The target is a DUF2187 domain-containing protein from Lactobacillaceae, possibly a single domain of it.

Target sequence: MAQISVGDRVKCQKNGNTDYDFYAKVEKIYENSAFVTITHYDLRDDINVAELQYRAVIALKKMKPAKPTAGEAKQLQAVSAAMLAE

Starting antibody Fv, with the heavy chain (HC) and light chain (LC) each numbered sequentially: VH: EVQLLQSGAELVRPGALVKLSCKASGFTSSNYDIHWVKQRPEQGLEWFGWIQMSDGVLIYDPKFQGKASITADTSSNTAYLQLSSLTSEDTAVYYCAGDRGYRIYIEYWGQGTSVTVSS VL: DVLMTQTPLSLPVSLGDQASISCRSSQSSRRFVLIPVIEWYLQKPGQSPKLLIYKRSNRASGVPDRFSGSGSGTDFTLKISRVEAEDLGVYYCFQSFDAPFTFGGGTKLEIK

Backbone model:
């Protein structure tokens, strides 16, 4: 299992709070989970991700180091400063 | 409509182990979280743990690691708090409290369970 | 860890007075989120805490409009424009933007 550190970019498996996998930045590490800020998500989760204020706690085993591919970056919704300024 | 019903008061001896329960009802989905909060007599509130009921993910305050063990039975909507190696410092009311999963603030509170550690 | 320093510890008032309770975080909430997750709770004697204000400034259902929350960065305030007898008890601020989450030390609102 790849070691996850603060500042890493990760792909996270969906949990009960989102319907689709998402990409995030690791902000803090706990014993077997991490607090992350969402960077890219499936637009069908738009309301769910906004309710989370673009953040989540995800089990370490449910994430891996990754950034969106070029294709994914075109199709996923990126979190912007305007979204966070609500 | 949402209710958190906690188990009854406990009177226990030092060194003992106690397991408290918190039964949730009225949530419209399994996407809710249970928090545990300690209040010693005449003292303030102290958060010490969180369990995501949707997937069982846990966070503890490091000061409570080893003292507190939080578990859940999602089929019965019940969270549990186990306290071990009890001392007089563990005498407190223990609250469970809930949020709606993708809300990030505690909205609902149980009635509290009094734990008294008496030698 | 983020500490919440709450002042005053005791706030004696007369009915009808304004009351103001301050809570200061040891780190700016903007390191974690742009919209602070700061809540205020009231605990009356013998009762569980009850939510008054969520996400800094939103009143919970059934909370009178004489309660208001405000603040930014590290400084947050709960105001009561006209204190009534049912407002007496202990007020707590709470941060949930960085685990472990933390309460302020409490402010006892009481009749002088």
């Amino acid at each position: 299992m790849a070691q996850i550190s603060v500042g890493d970019r990760v792909k996270c498996q969906k949990n009960g709070n989102t319907d689709y996998d998402f990409y995030a930045k690791v902000e803090k590490i706990y014993e077997n989970s991490a607090f992350v800020t969402i960077t890219h998500y499936d637009l069908r989760d738009d309301i769910n991700v906004a309710e989370l204020q673009y953040r989540a706690v995800i089990a370490l085993k449910k994430m891996k180091p990754a950034k969106p591919t070029a294709g994914e970056a075109k199709q996923l919704q990126a979190v912007s400063a305007a979204m966070l300024a609500e | 409509e949402v209710q958190l019903l906690q188990s009854g008061a406990e009177l226990v001896r030092p060194g003992a182990l106690v397991k408290l329960s918190c039964k949730a009802s009225g949530f419209t989905s399994s996407n809710y979280d249970i928090h545990w909060v300690k209040q010693r007599p005449e003292q303030g509130l102290e958060w010490f743990g969180w369990i995501q009921m949707s997937d069982g993910v846990l966070i503890y305050d490091p000061k409570f690691q080893g003292k507190a063990s939080i578990t859940a039975d999602t089929s019965s909507n019940t969270a549990y708090l186990q306290l071990s190696s009890l001392t007089s410092e563990d005498t407190a009311v223990y609250y469970c409290a809930g949020d709606r999963g993708y809300r990030i603030y505690i909205e609902y509170w149980g009635q509290g369970t009094s734990v008294t550690v008496s030698s | 860890d983020v500490l919440m320093t709450q002042t005053p510890l005791s706030l004696p008032v007369s009915l009808g007075d304004q009351a103001s309770i301050s809570c200061r975080s040891s780190q700016s909430s903007r390191r974690f989120v742009l919209i602070p997750v700061i809540e205020w709770y009231l605990q009356k004697p013998g009762q569980s805490p009850k939510l008054l204000i969520y996400k800094r400034s939103n009143r919970a259902s059934g909370v009178p409009d004489r309660f208001s929350g405000s603040g930014s960065g590290t400084d947050f305030t709960l105001k009561i424009s006209r204190v009534e007898a049912e407002d007496l008890g202990v007020y707590y601020c709470f941060q949930s933007f960085d685990a472990p989450f933390t309460f302020g030390g409490g402010t006892k609102l009481e009749i002088k």

Every structure and every statement about binding here comes from computational prediction, not measurement.

## Mutant 1: HC 57 and 59, LC 55

HC V57N, HC I59D and LC K55S are together computed to be unfavorable. In the starting design, which is the baseline, two CDR-H2 residues make nonpolar contacts: HC V57 with target A59, and HC I59 with target Y30 and V57. LC K55, in CDR-L2, only grazes target Q53. The mutant has no reliable pose, so its contacts are unknown. Polar side chains may suit this greasy patch poorly, but the mutations cannot be judged separately.

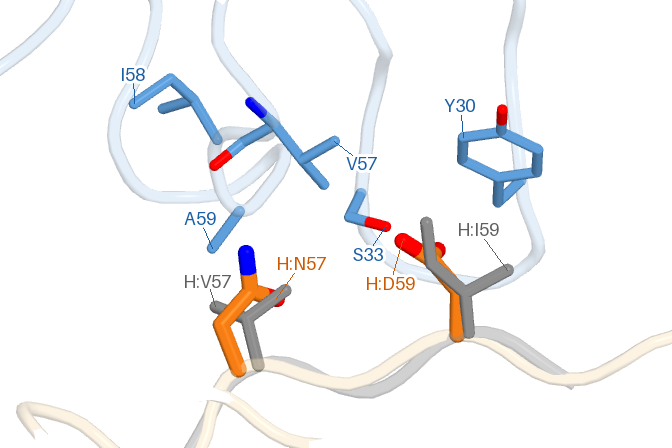
HC I59D and V57N are laid onto the earlier pose near target Y30, V57 and A59, with old side chains gray, new ones orange and target residues blue. In every panel, a dashed line is a polar contact in that particular model; the description keeps to bonds found in a majority of the models.

## Mutant 2: LC 32 and 96

With LC F32K and LC S96T, predicted affinity is lower. LC F32, in CDR-L1, has no consistent contact in the baseline, while LC S96, in CDR-L3, hydrogen-bonds to target R55 through its backbone. Threonine could in principle keep that bond, and with no dependable pose for the mutant, the loss is unexplained.

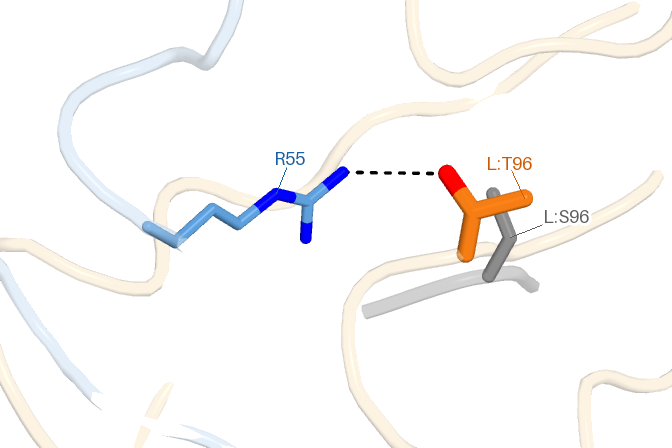
LC S96T is shown with target R55.

## Mutant 3: HC 57 and 58

The modelled interface deteriorates with HC V57E and HC L58H. The valine rests against target A59, and the leucine only brushes target N32 and S33. Glutamate would bring a charge to a small nonpolar contact, which may be costly, although the mutant's placement is too uncertain to confirm this.

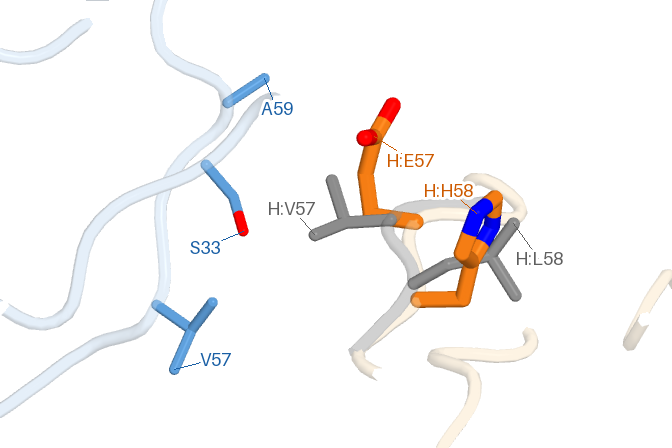
HC V57E and L58H are laid onto the earlier pose near target S33, V57 and A59.

## Mutant 4: HC 59 and LC 34

HC I59L with LC L34F gives lower predicted affinity. In the baseline, HC I59 lies against target Y30 and V57, and LC L34 in CDR-L1 against target L84. Both replacements stay hydrophobic, yet no convincing pose emerges. Shape may matter as well as greasiness at one or both sites.

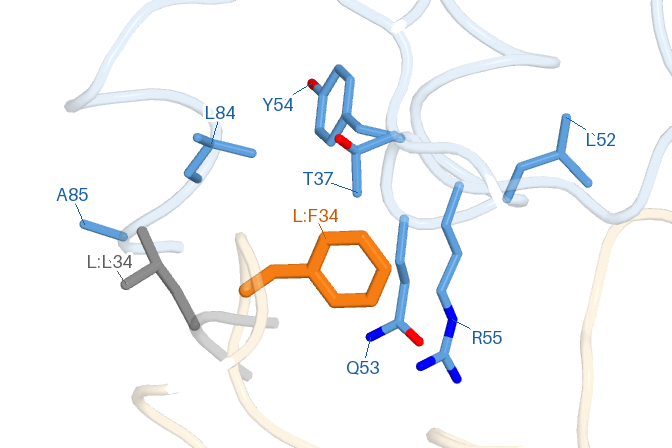
LC L34F is shown among target residues including Q53, R55 and L84.

## Mutant 5: HC 57 and 104

The pairing of HC V57W and HC I104N is computed to be unfavorable, so the starting design remains the baseline. Tryptophan adds much bulk where valine meets target A59, and asparagine removes the hydrophobic CDR-H3 side chain that lies against target R55. Either could be harmful, but the mutant cannot be placed with confidence.

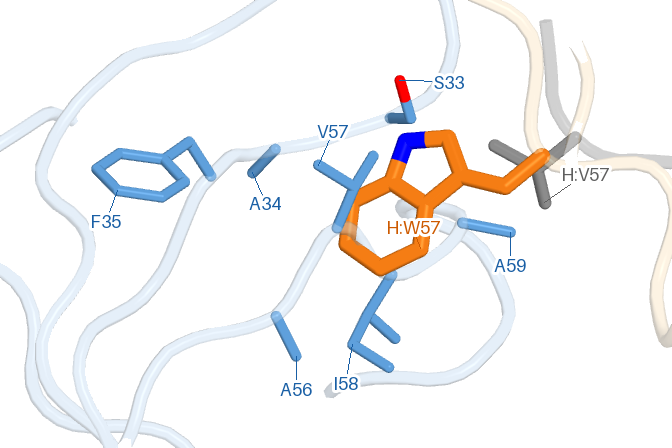
HC V57W is laid onto the earlier pose near target F35, V57 and A59.

## Mutant 6: HC 102 and 104, LC 37

With HC Y102R, HC I104W and LC V37F, the modelled interface improves greatly, and this mutant becomes the baseline. In CDR-H3, HC Y102 only rested against target E51. Arginine forms a salt bridge with that helix residue and also contacts target N17, N48 and L52. HC I104 touched only target R55, whereas tryptophan spreads across target F35, L52, R55, A56 and V57 and hydrogen-bonds to the L52 backbone.

In CDR-L1, phenylalanine turns the valine's glancing contact with target Q53 and R55 into proper packing. Elsewhere, HC S54 and D55 gain hydrogen bonds to target N15, and LC R31 gains one to the target E27 backbone. A matched charge and broader aromatic coverage plausibly explain the gain, though the credit belongs to the three mutations jointly.

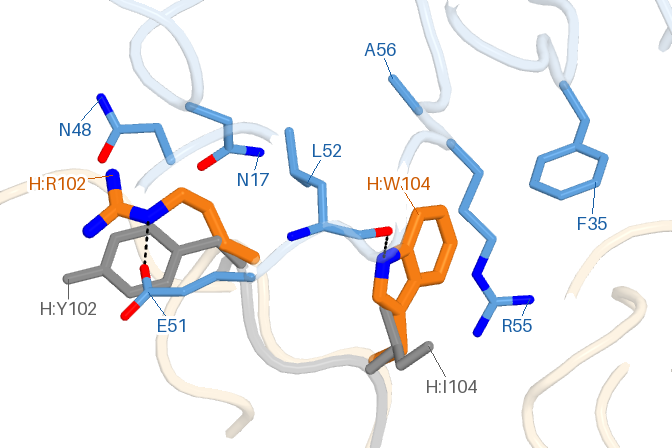
HC Y102R and I104W are shown with target N17, F35, N48, E51, L52 and R55.

## Mutant 7: HC 52 and LC 98

Predicted affinity is much lower with HC Q52A and LC D98G. Alanine loses the CDR-H2 glutamine's hydrogen bond to the target V57 backbone. Glycine loses the CDR-L3 salt bridge to target K28 and only skims target F35 and R55. LC D1 picks up a salt bridge to that lysine, but this apparently does not make up for two lost polar anchors and other missing contacts.

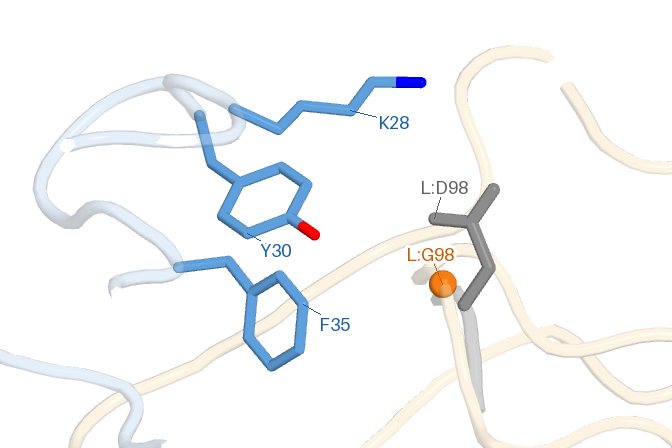
LC D98G is shown with target K28, Y30 and F35.

## Mutant 8: HC 102 and LC 99

HC R102K together with LC A99L is computed to be unfavorable. Lysine keeps the positive charge and still touches target N17 and L52, but loses target N48 and the salt bridge to target E51. This suggests that arginine's reach and branched tip matter beyond its charge. In CDR-L3, leucine keeps the backbone hydrogen bond to target K28, but gives up alanine's bond and packing with target Y30 and meets target F35 instead.

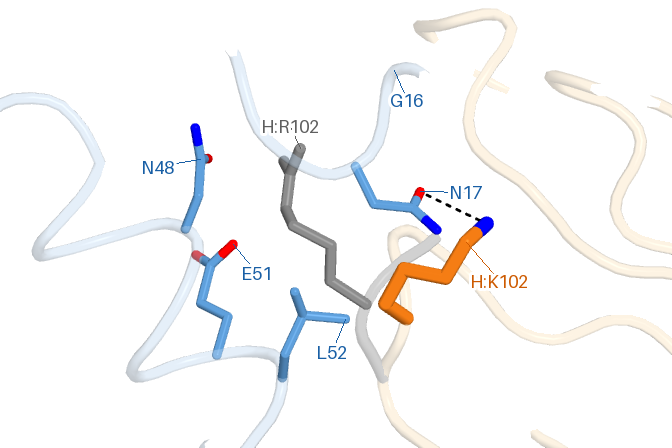
HC R102K is shown with target N17, N48, E51 and L52.

## Mutant 9: LC 32 and 35

LC F32K and LC I35N, both in CDR-L1, give higher predicted affinity and are carried into the baseline. The phenylalanine had come to lie against target E27 and F35. Lysine instead contacts target E86 and makes a backbone-to-backbone hydrogen bond with target A85. Asparagine drops the isoleucine's contact with target E86 and makes no lasting one of its own.

LC R30 gains a salt bridge to target E27, and HC R102 a hydrogen bond to the target N17 backbone, although LC R31 now sits near the like-charged target K25. A more polar loop may suit these acidic surroundings. LC F32K also appears in the unfavorable mutant 2, so its effect may depend on the accompanying changes.

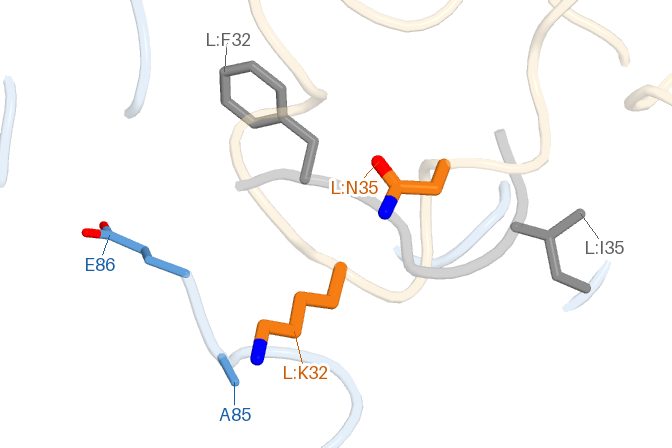
LC F32K and I35N are shown near target A85 and E86, with the old binder laid onto the new pose.

## Mutant 10: HC 102 and LC 96

The modelled interface deteriorates sharply with HC R102N and LC S96E. The short, neutral asparagine touches only target L52, giving up the salt bridge to target E51 and the hydrogen bonds to target N17 and N48. LC E96 keeps the serine's backbone bond to target R55 but forms no salt bridge with it. Losing the arginine's network is the likelier cause, in line with mutant 8.

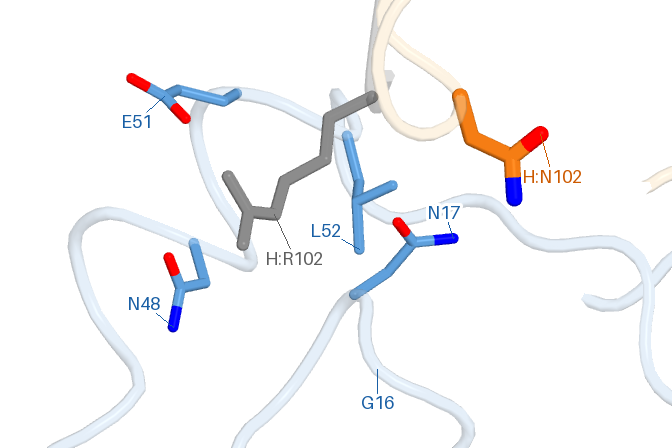
HC R102N is shown with target N17, N48, E51 and L52.

## Mutant 11: HC 52 and 57, LC 34

For HC Q52L, HC V57D and LC L34H, predicted affinity is lower. Leucine lies against target N15 and N17 but cannot make the glutamine's hydrogen bonds to target N17 and the target V57 backbone. Aspartate keeps the valine's contact with target A59, and adds a hydrogen bond to target N15 and a salt bridge to target K62. Histidine stays against target R55 and adds a bond to the target Q53 backbone.

Elsewhere, HC R103 loses its salt bridge to target E51. The new polar contacts may not repay the lost ones and the cost of shedding water, but no single cause stands out.

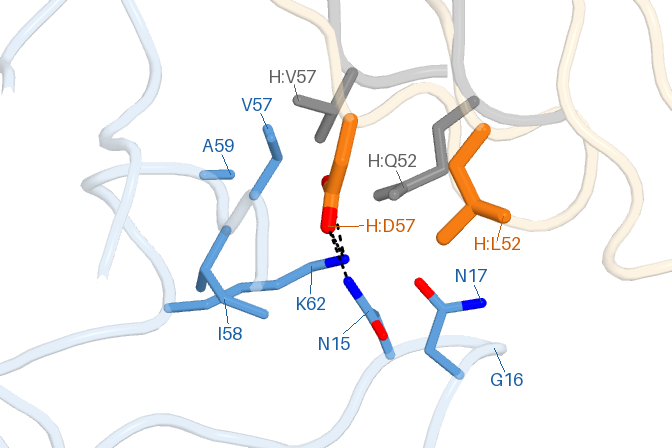
HC V57D and Q52L are shown with target N15, N17, V57, A59 and K62.

## Mutant 12: LC 31 and 98

LC R31G with LC D98E is computed to be favorable, and both mutations join the baseline. Glutamate keeps the salt bridge to target K28, and its longer side chain also packs against that lysine. Glycine gives up all the arginine's contacts: salt bridges to target E27 and E86, a hydrogen bond to the target L84 backbone, and the close approach to the positive target K25.

Other CDR-L1 contacts with target R55, M83 and A85 also disappear. Relieved repulsion and a better fit at target K28 could outweigh these losses, which hints that contacts with the target's C-terminal tail are dispensable.

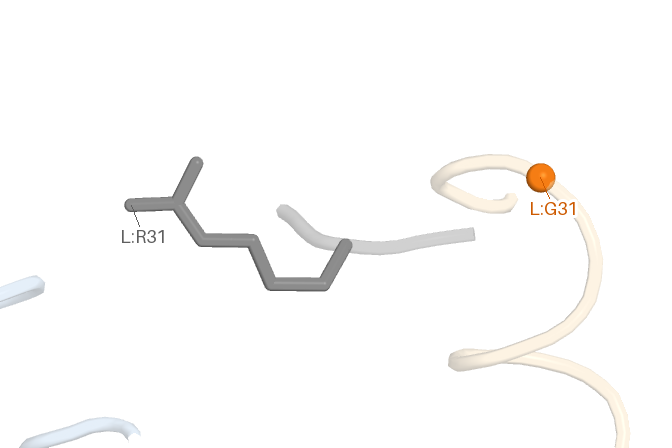
LC R31G is shown with the old binder laid onto the new pose, and no target residue is close enough to be drawn.

## Mutant 13: HC 52 and LC 98

Predicted affinity is far lower with HC Q52R and LC E98D. Arginine keeps the hydrogen bond to the target V57 backbone and touches target N15, while HC D55 loses its hold on that asparagine. Aspartate retains the salt bridge to target K28 but not the packing, and LC D1 loses its own bridge to the lysine. The bulky arginine may displace HC D55, and the shorter acid may fit less well, but their shares are unknown.

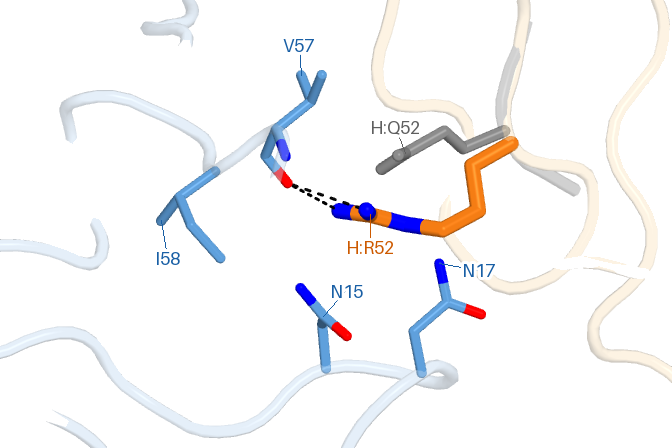
HC Q52R is shown with target N15, N17 and V57.

## Mutant 14: HC 101, LC 55 and 100

The combination of HC G101L, LC K55L and LC P100Q is computed to be strongly unfavorable. Locally, each adds something. HC L101 grazes target E51 where glycine had no regular contact, LC L55 sits more firmly on target Q53, and LC Q100 hydrogen-bonds to target K28, which proline hardly reached.

However, HC N31, D55 and V57 lose contacts with target N17, N15 and A59, respectively. The contacts do not readily explain so large a drop. Replacing a glycine and a proline may disturb the shapes of CDR-H3 and CDR-L3.

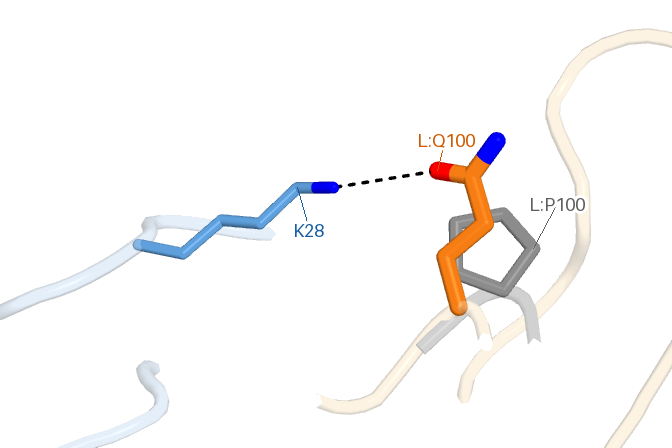
LC P100Q is shown with target K28.

## Mutant 15: HC 52 and 59

With HC Q52N and HC I59M, the modelled interface deteriorates markedly. Asparagine keeps the amide but is one carbon shorter, and the bond to the target V57 backbone disappears, suggesting that reach matters. Methionine covers target Y30 and V57 as isoleucine does. Farther off, HC D55 lets go of target N15, and LC D1 of target K28.

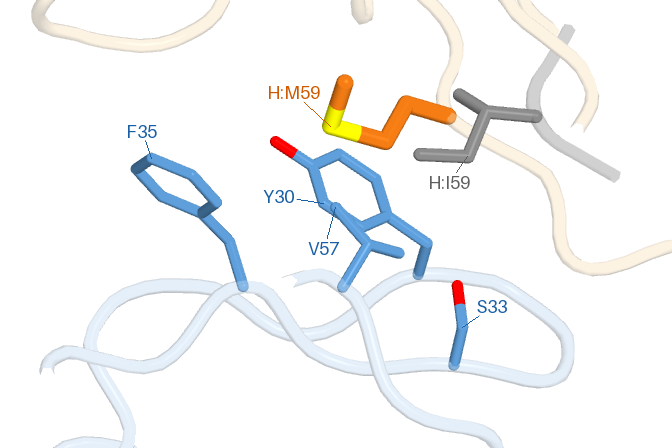
HC I59M is shown with target Y30, S33, F35 and V57.

## Mutant 16: HC 54 and 59, LC 99

HC S54K, HC I59T and LC A99G give much lower predicted affinity, and the baseline is unchanged. Lysine rests on target G16, which serine only brushed, while the neighboring HC D55 loses target N15. Threonine keeps target Y30 but no longer reaches target V57. Glycine preserves the backbone bonds to target K28 and Y30, but lacks the methyl group that met the tyrosine. Thinner nonpolar packing and the lost contact with target N15 probably both contribute.

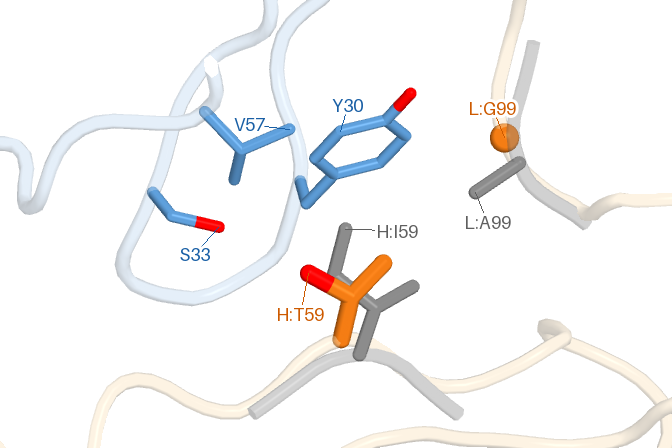
HC I59T and LC A99G are shown with target Y30, S33 and V57.

## What the predictions favor

The best design is mutant 12, which carries HC Y102R and I104W with LC R31G, F32K, I35N, V37F and D98E. Its interface is modelled with confidence, and its predicted affinity is far higher than that of the starting design.

Best design: VH: EVQLLQSGAELVRPGALVKLSCKASGFTSSNYDIHWVKQRPEQGLEWFGWIQMSDGVLIYDPKFQGKASITADTSSNTAYLQLSSLTSEDTAVYYCAGDRGRRWYIEYWGQGTSVTVSS VL: DVLMTQTPLSLPVSLGDQASISCRSSQSSRGKVLNPFIEWYLQKPGQSPKLLIYKRSNRASGVPDRFSGSGSGTDFTLKISRVEAEDLGVYYCFQSFEAPFTFGGGTKLEIK

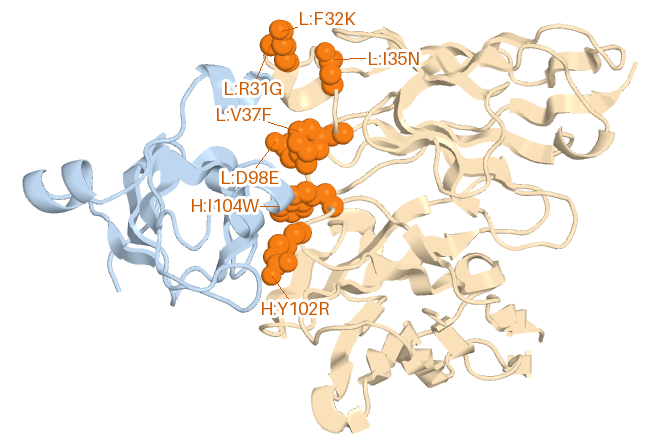
The whole final complex is shown with the target pale blue, the binder pale orange and the side chains that differ from the start as orange spheres.

The predictions favor large aromatics over the surface around target R55, with HC W104 covering target L52, R55, A56 and V57, and LC F37 meeting target Q53 and R55. Beside them, arginine at HC 102 links target E51, N48 and N17, and HC R103 adds a second salt bridge to target E51. Target K28 is best served by an acid at LC 98, preferably glutamate, supported by LC D1.

CDR-L3 also holds target K28, Y30 and R55 through its backbone, with a small alanine at LC 99 against the tyrosine. In CDR-H2, the predictions favor hydrophobic HC W50, V57 and I59 over target Y30, V57 and A59. They also favor HC Q52 reaching the target V57 backbone and HC D55 bonding to target N15.

Because mutations come in groups, the cautions apply to combinations. Every mutant that replaces HC Q52, V57, I59 or R102, or LC S96 or A99, is computed to be unfavorable, even when the change is conservative. The predictions also argue against removing the acid at LC 98, and against adding contacts at the expense of this core or of a loop's glycine and proline.